The target is an Hpt domain-containing protein from Breoghania sp.

Target sequence: MSQTEQATWNDLYETLRAKYLKAMPERLETLEAMLREIEHCEDPGLLREDLTFHAHKIVGSGKTYGFDAISAQARRLEDALRDFSLTLDEATRPAGALIKECRKVISSGPTG

Starting nanobody, numbered sequentially along the chain: EVQLVESGGGLVQAGGSLRLSCVASGIDIDNYYLAWYRQPPGNERDWVATIMRHMPHYADSVKGRFTVSRDNAKNTLYLQMNSLEPEDTATYYCWDEDENIWGQGTLVTVSS

Modelled complex:
Amino acid sequence: MSQTEQATWNDLYETLRAKYLKAMPERLETLEAMLREIEHCEDPGLLREDLTFHAHKIVGSGKTYGFDAISAQARRLEDALRDFSLTLDEATRPAGALIKECRKVISSGPTG
Amino acid sequence: EVQLVESGGGLVQAGGSLRLSCVASGIDIDNYYLAWYRQPPGNERDWVATIMRHMPHYADSVKGRFTVSRDNAKNTLYLQMNSLEPEDTATYYCWDEDENIWGQGTLVTVSS
Repeated sequence: MSQTEQATWNDLYETLRAKYLKAMPERLETLEAMLREIEHCEDPGLLREDLTFHAHKIVGSGKTYGFDAISAQARRLEDALRDFSLTLDEATRPAGALIKECRKVISSGPTG
Repeated sequence: EVQLVESGGGLVQAGGSLRLSCVASGIDIDNYYLAWYRQPPGNERDWVATIMRHMPHYADSVKGRFTVSRDNAKNTLYLQMNSLEPEDTATYYCWDEDENIWGQGTLVTVSS
């Protein structure tokens, strides 16, 4: 593979990673909105399913784009949400660590 | 190729109602996280509402006045806006979280 081809692949990865990071504030808003509904939602089972799917997506995408800490915290949240011996309040406790990691990434911006 | 096209914006008096549409192509709207955002003149984009797999979620500022829904047969996301106020004046955008794709926007102007 030529040096030019390697540079093209690096540029694509950085472009996709930057695009993923640019959407992180909206992704975090989605999570926080669902968490605010826990005490007032009429159907906590459906809310739990939505939270589980959202966490699952973050696990995969975080790993893909090299945000390993975000992926790891999303995994902890997803695992808790799939543990039906936990109440919804108990299952969402790991969300705080995920939020913290997302905020760190947002405030740091894209670094090489 | 995924495309989102918003429509239904216009000029309306305070207290009035509008229904915005976001027609999707290239995706099955039933399986995607879609959101409404708005950008007031001279300001940053603000989250308005998200429809998940099971239930909608709203920003506090629009809760009880705005309703998001979808029509799978038309592959269309709707935003019903009631009791509009001048502060609701903005360009409204539809957003696909999975693809990080935005529509072109539709302008809503609420006159006093």

Every structure and binding outcome here is computed, not measured.

## Variant 1

Would the E97N+D98E variant hurt the binder's grip on the target?

Prediction: No, binding should hold steady. In the binder's CDR3, Asn97 only grazes the target, as Glu97 did. Asp98 forms a salt bridge with target Lys57, whereas the longer Glu98 merely brushes it. Binder Tyr33 also switches its hydrogen bond from the target's Asp50 backbone to target His54, so gains elsewhere may offset the losses. The starting design remains the parent sequence, on which the next edits are made.

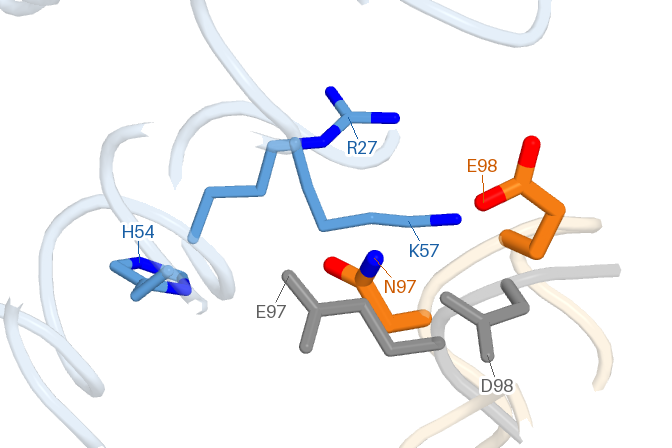
E97N+D98E near target Arg27, His54 and Lys57, with old side chains gray, new ones orange and target residues blue. Here and below, any dashes link polar atoms that lie close in one sampled model; the text goes by what most predictions agree on, which may be fewer bonds.

## Variant 2

True or false: H54L+M55N+Y58F strengthens binding to the target.

Prediction: False; binding gets weaker. In the parent's CDR2, His54 hydrogen-bonds to target Glu49, Met55 rests against target Leu46 and Leu47, and Tyr58 skims target Glu37. The variant has no reliable pose. Leucine cannot make histidine's side-chain bond, and polar asparagine seems a poor partner for two leucines. The edits are dropped.

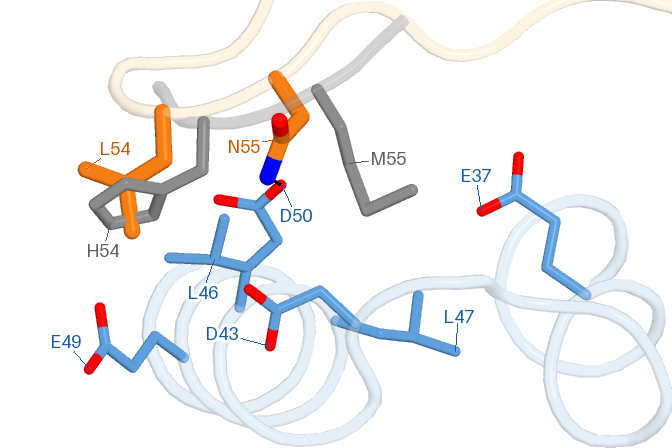
H54L+M55N near target Leu46, Leu47, Glu49 and Asp50.

## Variant 3

Would Y33W+R53I+H54D make the binder better?

Prediction: Probably not; it looks far worse. Binder Tyr33, in CDR1, and Arg53, in CDR2, both lean on target Phe53. With the edits, the binder cannot be placed with confidence. Tryptophan may crowd that site, while the binder's new Asp54 would face the like charges of target Glu49 and Asp50. The parent sequence stays.

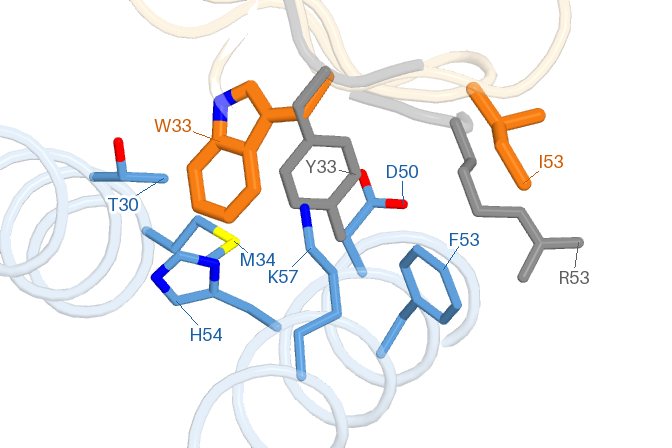
Y33W+R53I laid onto the parent's pose, near target Asp50, Phe53 and His54.

## Variant 4

Does the Y33N+M55W+H57E variant represent an improvement in binding to the target?

Prediction: No, a regression. The binder gives up the Tyr33 ring against target Phe53 and His54, and puts a bulky ring at position 55. Its His57, which hydrogen-bonds to target Glu37, becomes an acid that could repel that partner. No dependable pose emerges to separate these explanations, and nothing is kept.

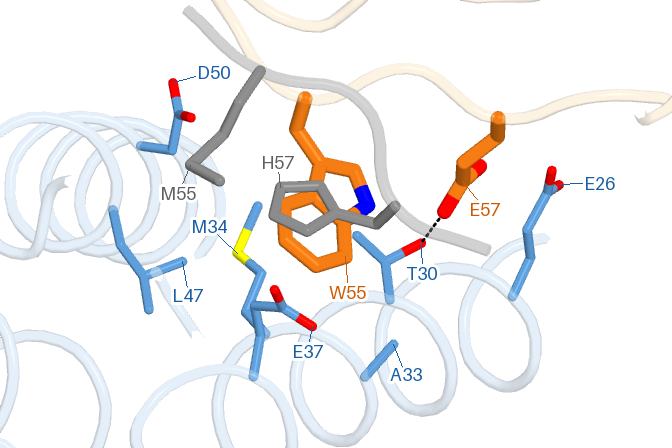
M55W+H57E near target Met34, Glu37 and Leu47.

## Variant 5

Say we engineered M55Y+E97H into the binder. Gain, loss, or no real change in binding?

Prediction: Loss. Binder Glu97 has little contact to give up, but Met55 fits against target Leu46 and Leu47. A rigid tyrosine may suit that spot less well than flexible methionine, though the pose is too uncertain to tell. The parent sequence is unchanged.

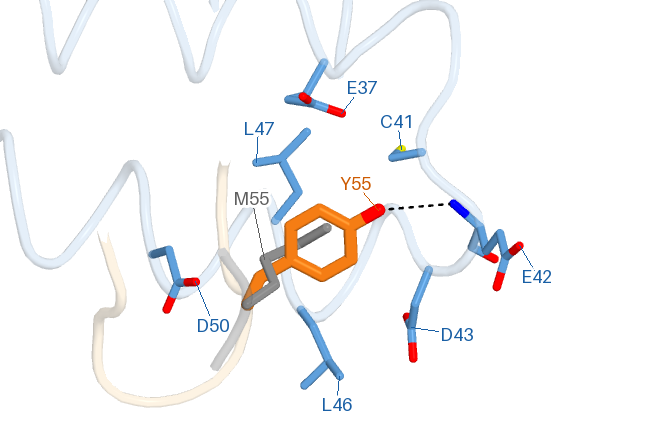
M55Y near target Leu46, Leu47 and Asp50.

## Variant 6

Which better describes the H54R+M55V variant: a stronger binder than the parent sequence, or a weaker one?

Prediction: A much weaker one. Arginine might seem a natural partner for target Glu49 and Asp50, yet no convincing pose forms. Binder His54 lies against both acids and target Leu46, so its compact shape may matter more than added charge. Valine also shortens the binder's reach at position 55, and this variant cannot separate the two effects. Both edits are set aside.

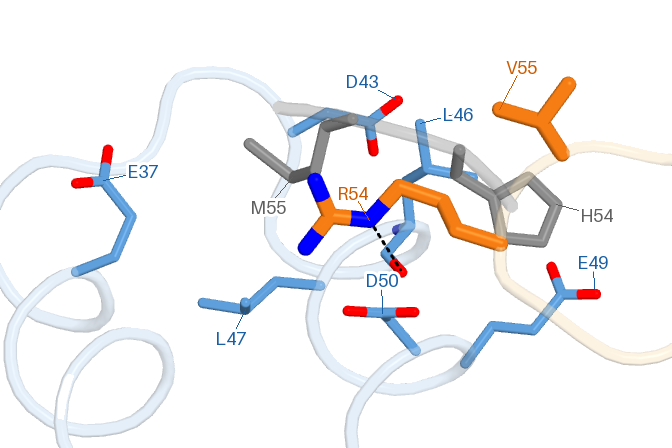
H54R+M55V near target Leu46, Leu47, Glu49 and Asp50.

## Variant 7

Would the R53Y+Y58N+D98W variant hurt the binder's grip on the target?

Prediction: Yes, it would weaken binding. Binder Arg53 touches target Phe53, Tyr58 is peripheral, and Asp98 pairs with target Lys57. Tryptophan cannot form that salt bridge and needs much more room, a plausible cost, although the variant's placement is unresolved. The parent sequence stands.

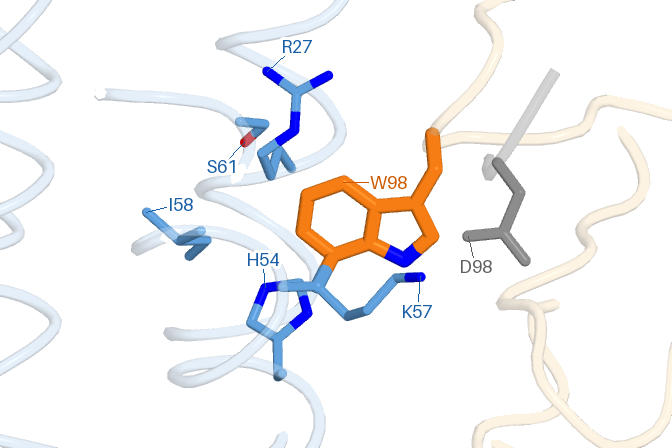
D98W near target His54, Lys57 and Ile58.

## Variant 8

True or false: Y33F+M55V+N100D strengthens binding to the target.

Prediction: True, binding improves. Without its hydroxyl, binder Phe33 loses the bond to the target's Asp50 backbone, but adds target Thr30 and Met34 to its contacts with Phe53 and His54. Binder Val55 keeps target Leu46 and a backbone bond to Asp50, while Asp100 gives up Asn100's bond to target Lys19.

Broader nonpolar packing may outweigh the lost bonds, though no edit is isolated. Valine's presence here also casts suspicion on H54R in variant 6. This becomes the parent sequence.

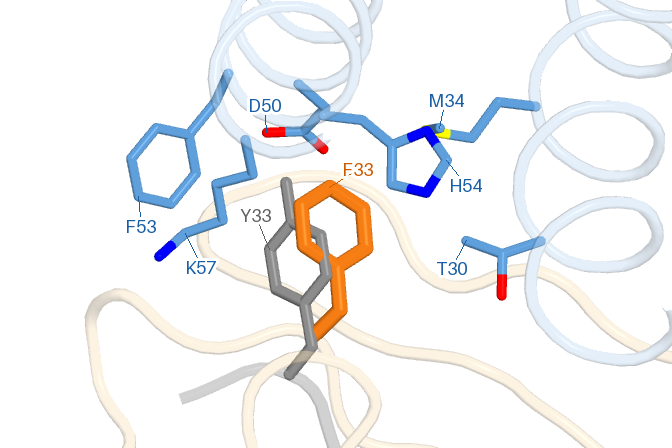
Y33F near target Thr30, Met34, Phe53 and His54.

## Variant 9

Would F33L+R53D+E97R make the binder better?

Prediction: Probably not; it looks much worse, with no trustworthy pose. Leucine lacks the broad face of binder Phe33, and Asp53 would bring an acid near target Asp50. Binder Glu97, which in this parent hydrogen-bonds to target Thr30 and His54, becomes a positive charge beside target Arg27. Any of these could hurt, and none is retained.

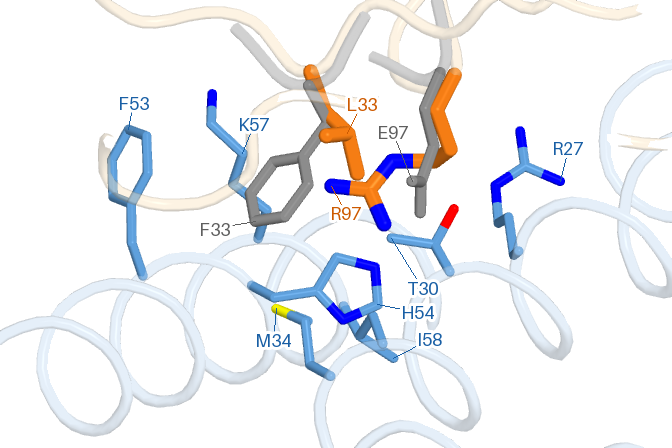
E97R+F33L laid onto the parent's pose, near target Arg27, Thr30, Phe53 and His54.

## Variant 10

Does the F33L+V55I+D98R variant represent an improvement in binding to the target?

Prediction: No, a large regression, and the binding mode is uncertain. The binder again loses its Phe33 ring, and Arg98 would turn the attraction to target Lys57 into repulsion. These seem likelier causes than the small enlargement of binder Val55 beside target Leu46. The parent sequence stays.

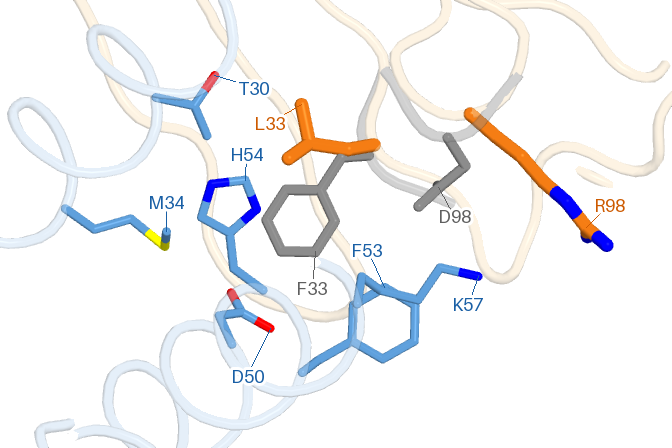
F33L+D98R near target Met34, Phe53, His54 and Lys57.

## Variant 11

Say we engineered H57L+E97N+E99F into the binder. Gain, loss, or no real change in binding?

Prediction: Gain. Binder Leu57 covers target Ala33, Met34 and Glu37 just as histidine did, and may better match their nonpolar portions. In CDR3, Asn97 loses Glu97's hydrogen bonds, Phe99 brushes target Lys19 where glutamate had no steady contact, and Asp100 settles against target Ala23. The contacts do not clearly explain the gain. All three edits carry forward.

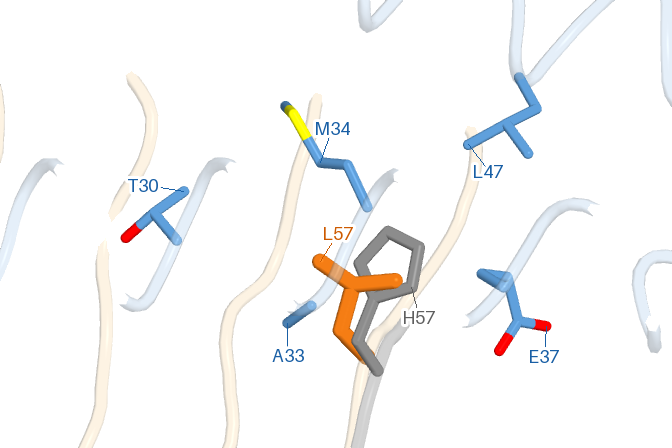
H57L near target Ala33, Met34 and Glu37.

## Variant 12

Which better describes the F33Y+M52A+I101V variant: a stronger binder than the parent sequence, or a weaker one?

Prediction: A weaker one. Binder Tyr33 restores the bond to the target's Asp50 backbone, but Ala52 loses methionine's contact with target Met34, and Val101 loses a glancing touch on target Lys19. The binder's His54 also trades its bond to target Glu49 for one to Asp50. The cause is unclear, but regaining a hydrogen bond evidently guarantees nothing. The edits are discarded.

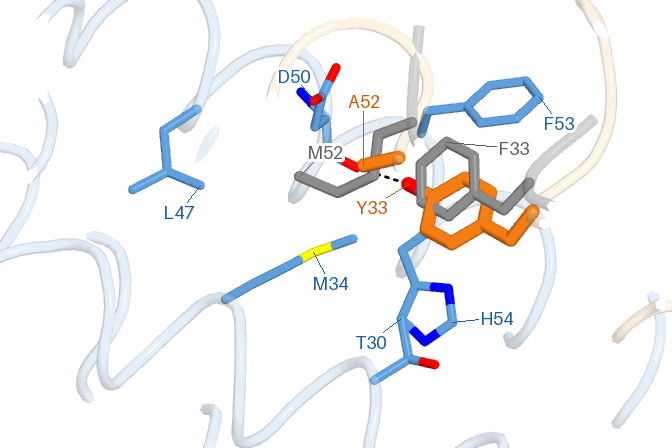
F33Y+M52A near target Met34, Asp50 and Phe53.

## Variant 13

Would the Y32E+M52G variant hurt the binder's grip on the target?

Prediction: No, it would improve it. In CDR1, Glu32 loses tyrosine's faint contact with target Lys57. In CDR2, Gly52 gives up packing against target Met34 and only skims Asp50. The contacts do not explain the improvement; glycine may allow a loop shape that alanine and methionine disfavor. This is the new parent sequence.

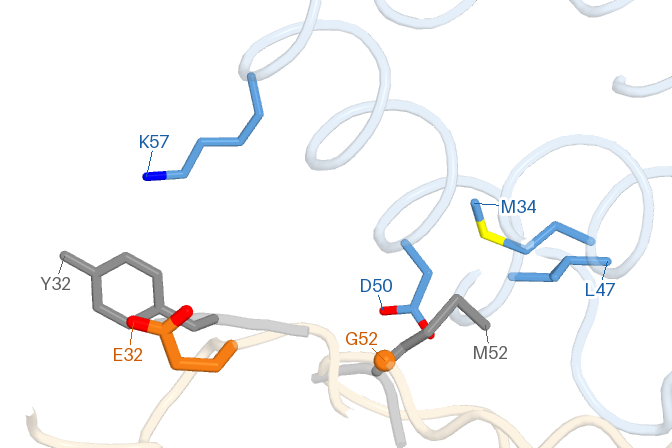
M52G+Y32E near target Met34, Asp50 and Lys57.

## Variant 14

True or false: F33N+T50R+I101D strengthens binding to the target.

Prediction: False; binding gets much weaker. Binder Arg50 presses on target Thr30, which threonine only grazed, and salt bridges appear from binder Asp101 to target Lys19 and from binder Glu32 to target Lys57. But binder Asn33, despite bonding to target His54, loses the ring's packing against Thr30, Met34 and Asp50. Added polar contacts apparently cannot replace that fit, and the parent sequence stands.

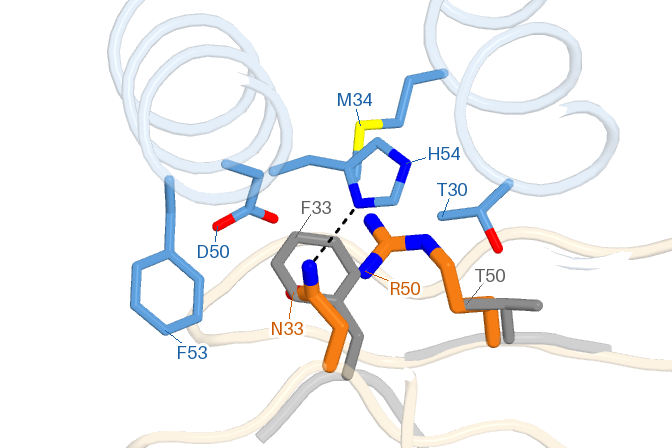
F33N+T50R near target Thr30, Met34, Phe53 and His54.

## Variant 15

Would F33S+N97H make the binder better?

Prediction: Probably not; it looks far worse. Binder His97 sits more closely against target Arg27 and His54 than asparagine did. Little Ser33, however, makes no lasting contact, and binder Arg53 loses its backbone bond to target Asp50. The space vacated by the ring is the likely problem. Neither edit is kept.

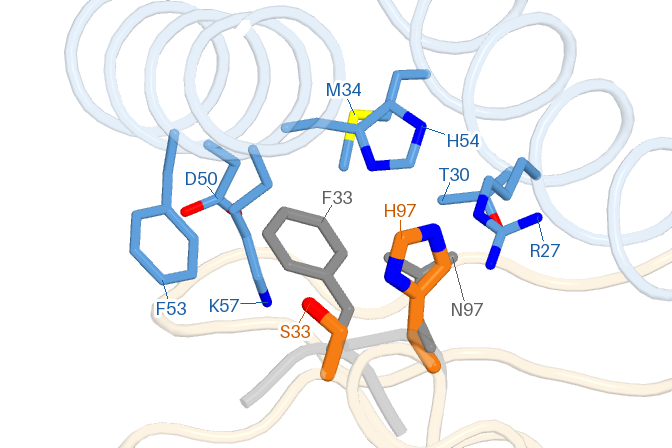
F33S+N97H near target Arg27, Met34, Phe53 and His54.

## Variant 16

Does the L57I+D98L+F99Y variant represent an improvement in binding to the target?

Prediction: No, a major regression. Binder Ile57 reaches the same target residues as leucine, and Tyr99 brushes target Lys19 as phenylalanine did. The clearest change is that uncharged Leu98 only grazes target Lys57, against which Asp98 rested. Losing the acid may be responsible, though the other edits are not cleared. The parent sequence is unchanged.

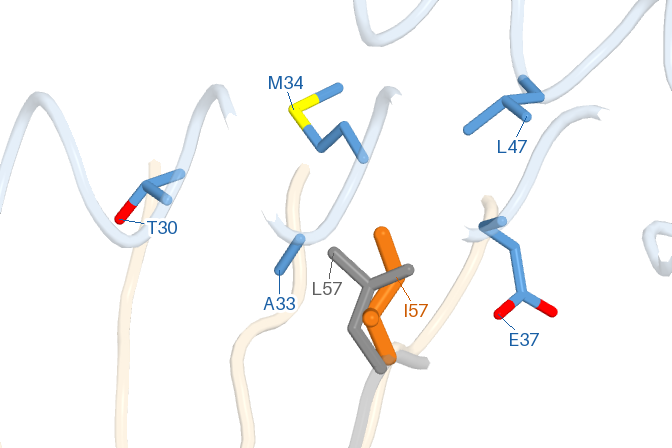
L57I near target Ala33, Met34 and Glu37.

## Variant 17

Say we engineered D30E+R53L+P56T into the binder. Gain, loss, or no real change in binding?

Prediction: Gain. Binder Leu53 keeps arginine's backbone bond to target Asp50 and its contact with target Phe53, offering that ring a nonpolar partner. Binder positions 30 and 56 have no steady contact before or after, though replacing proline could relax CDR2. Binder Val55 now also meets target Asp50, and Asn97 bonds to target Thr30. Credit cannot be divided, and all three edits join the parent sequence.

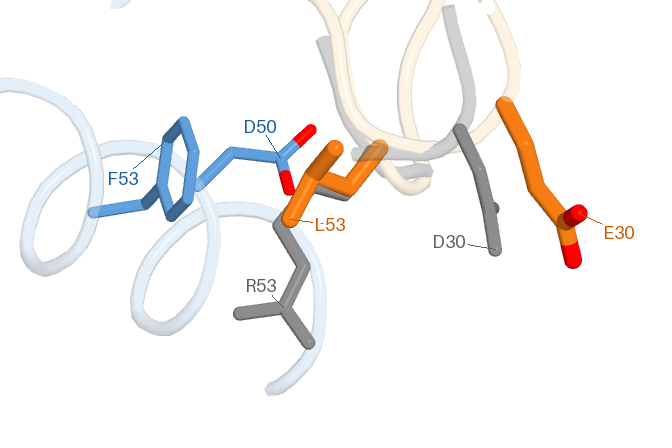
R53L+D30E with target Asp50 and Phe53.

## Variant 18

Which better describes the F33W+D98A+F99Y variant: a stronger binder than the parent sequence, or a weaker one?

Prediction: A far weaker one. Binder Trp33 touches the same target residues as phenylalanine. Ala98, though, loses the salt bridge to target Lys57, Tyr99 loses Phe99's backbone bond to target Lys19, and Asn97 releases target Thr30. A loosened CDR3 is a reasonable inference, although tryptophan's bulk may contribute. The edits are dropped.

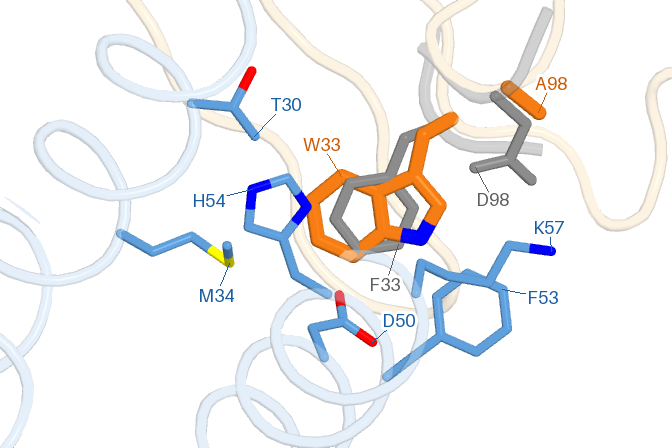
F33W+D98A near target Met34, Phe53 and Lys57.

## The resulting design

The best design overall is variant 17, which accumulates the edits of variants 8, 11, 13 and 17. It is predicted to bind far better than the start, with a confidently modelled interface.

Final sequence: EVQLVESGGGLVQAGGSLRLSCVASGIDIENEFLAWYRQPPGNERDWVATIGLHVTLYADSVKGRFTVSRDNAKNTLYLQMNSLEPEDTATYYCWDNDFDIWGQGTLVTVSS

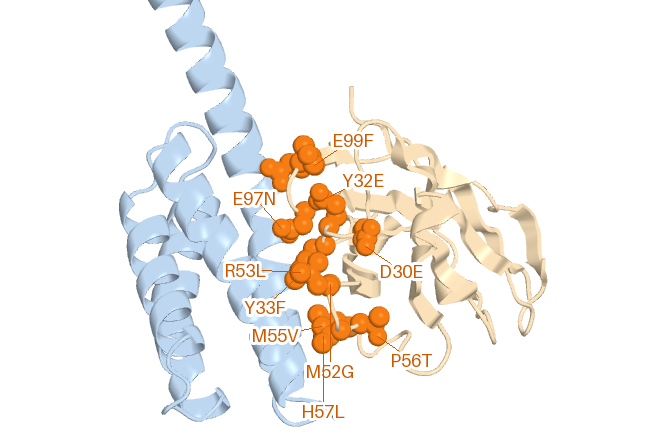
The whole final complex, with the target pale blue, the binder pale orange and side chains that differ from the start as orange spheres.

## What this target wants

On this helical surface, the predictions favor phenylalanine at binder position 33, against target Thr30, Met34, Asp50 and Phe53. Every variant replacing it fares worse, although other edits always come along.

In CDR2, they favor His54 for its bond to target Glu49, flanked by modest nonpolar side chains: Leu53 on target Phe53, Val55 on target Leu46 and Leu47, and Leu57 on target Ala33, Met34 and Glu37. The backbone of binder residues 53 to 55 bonds to target Asp50, and Gly52 may help shape that loop.

In CDR3, they favor an acid at 98 facing target Lys57, with Asn97 bonding to target Thr30 and the backbone of Phe99 and Asp100 holding target Lys19. Binder Tyr37, Trp47, Trp95 and Trp102, never edited, complete the interface against target Glu26, Glu29 and Ala33.

The predictions argue against replacing binder His54, placing large rings at 55, turning CDR2 acids toward the target's acidic patch, removing the negative charge at 98, or trading the Phe33 ring for extra polar contacts.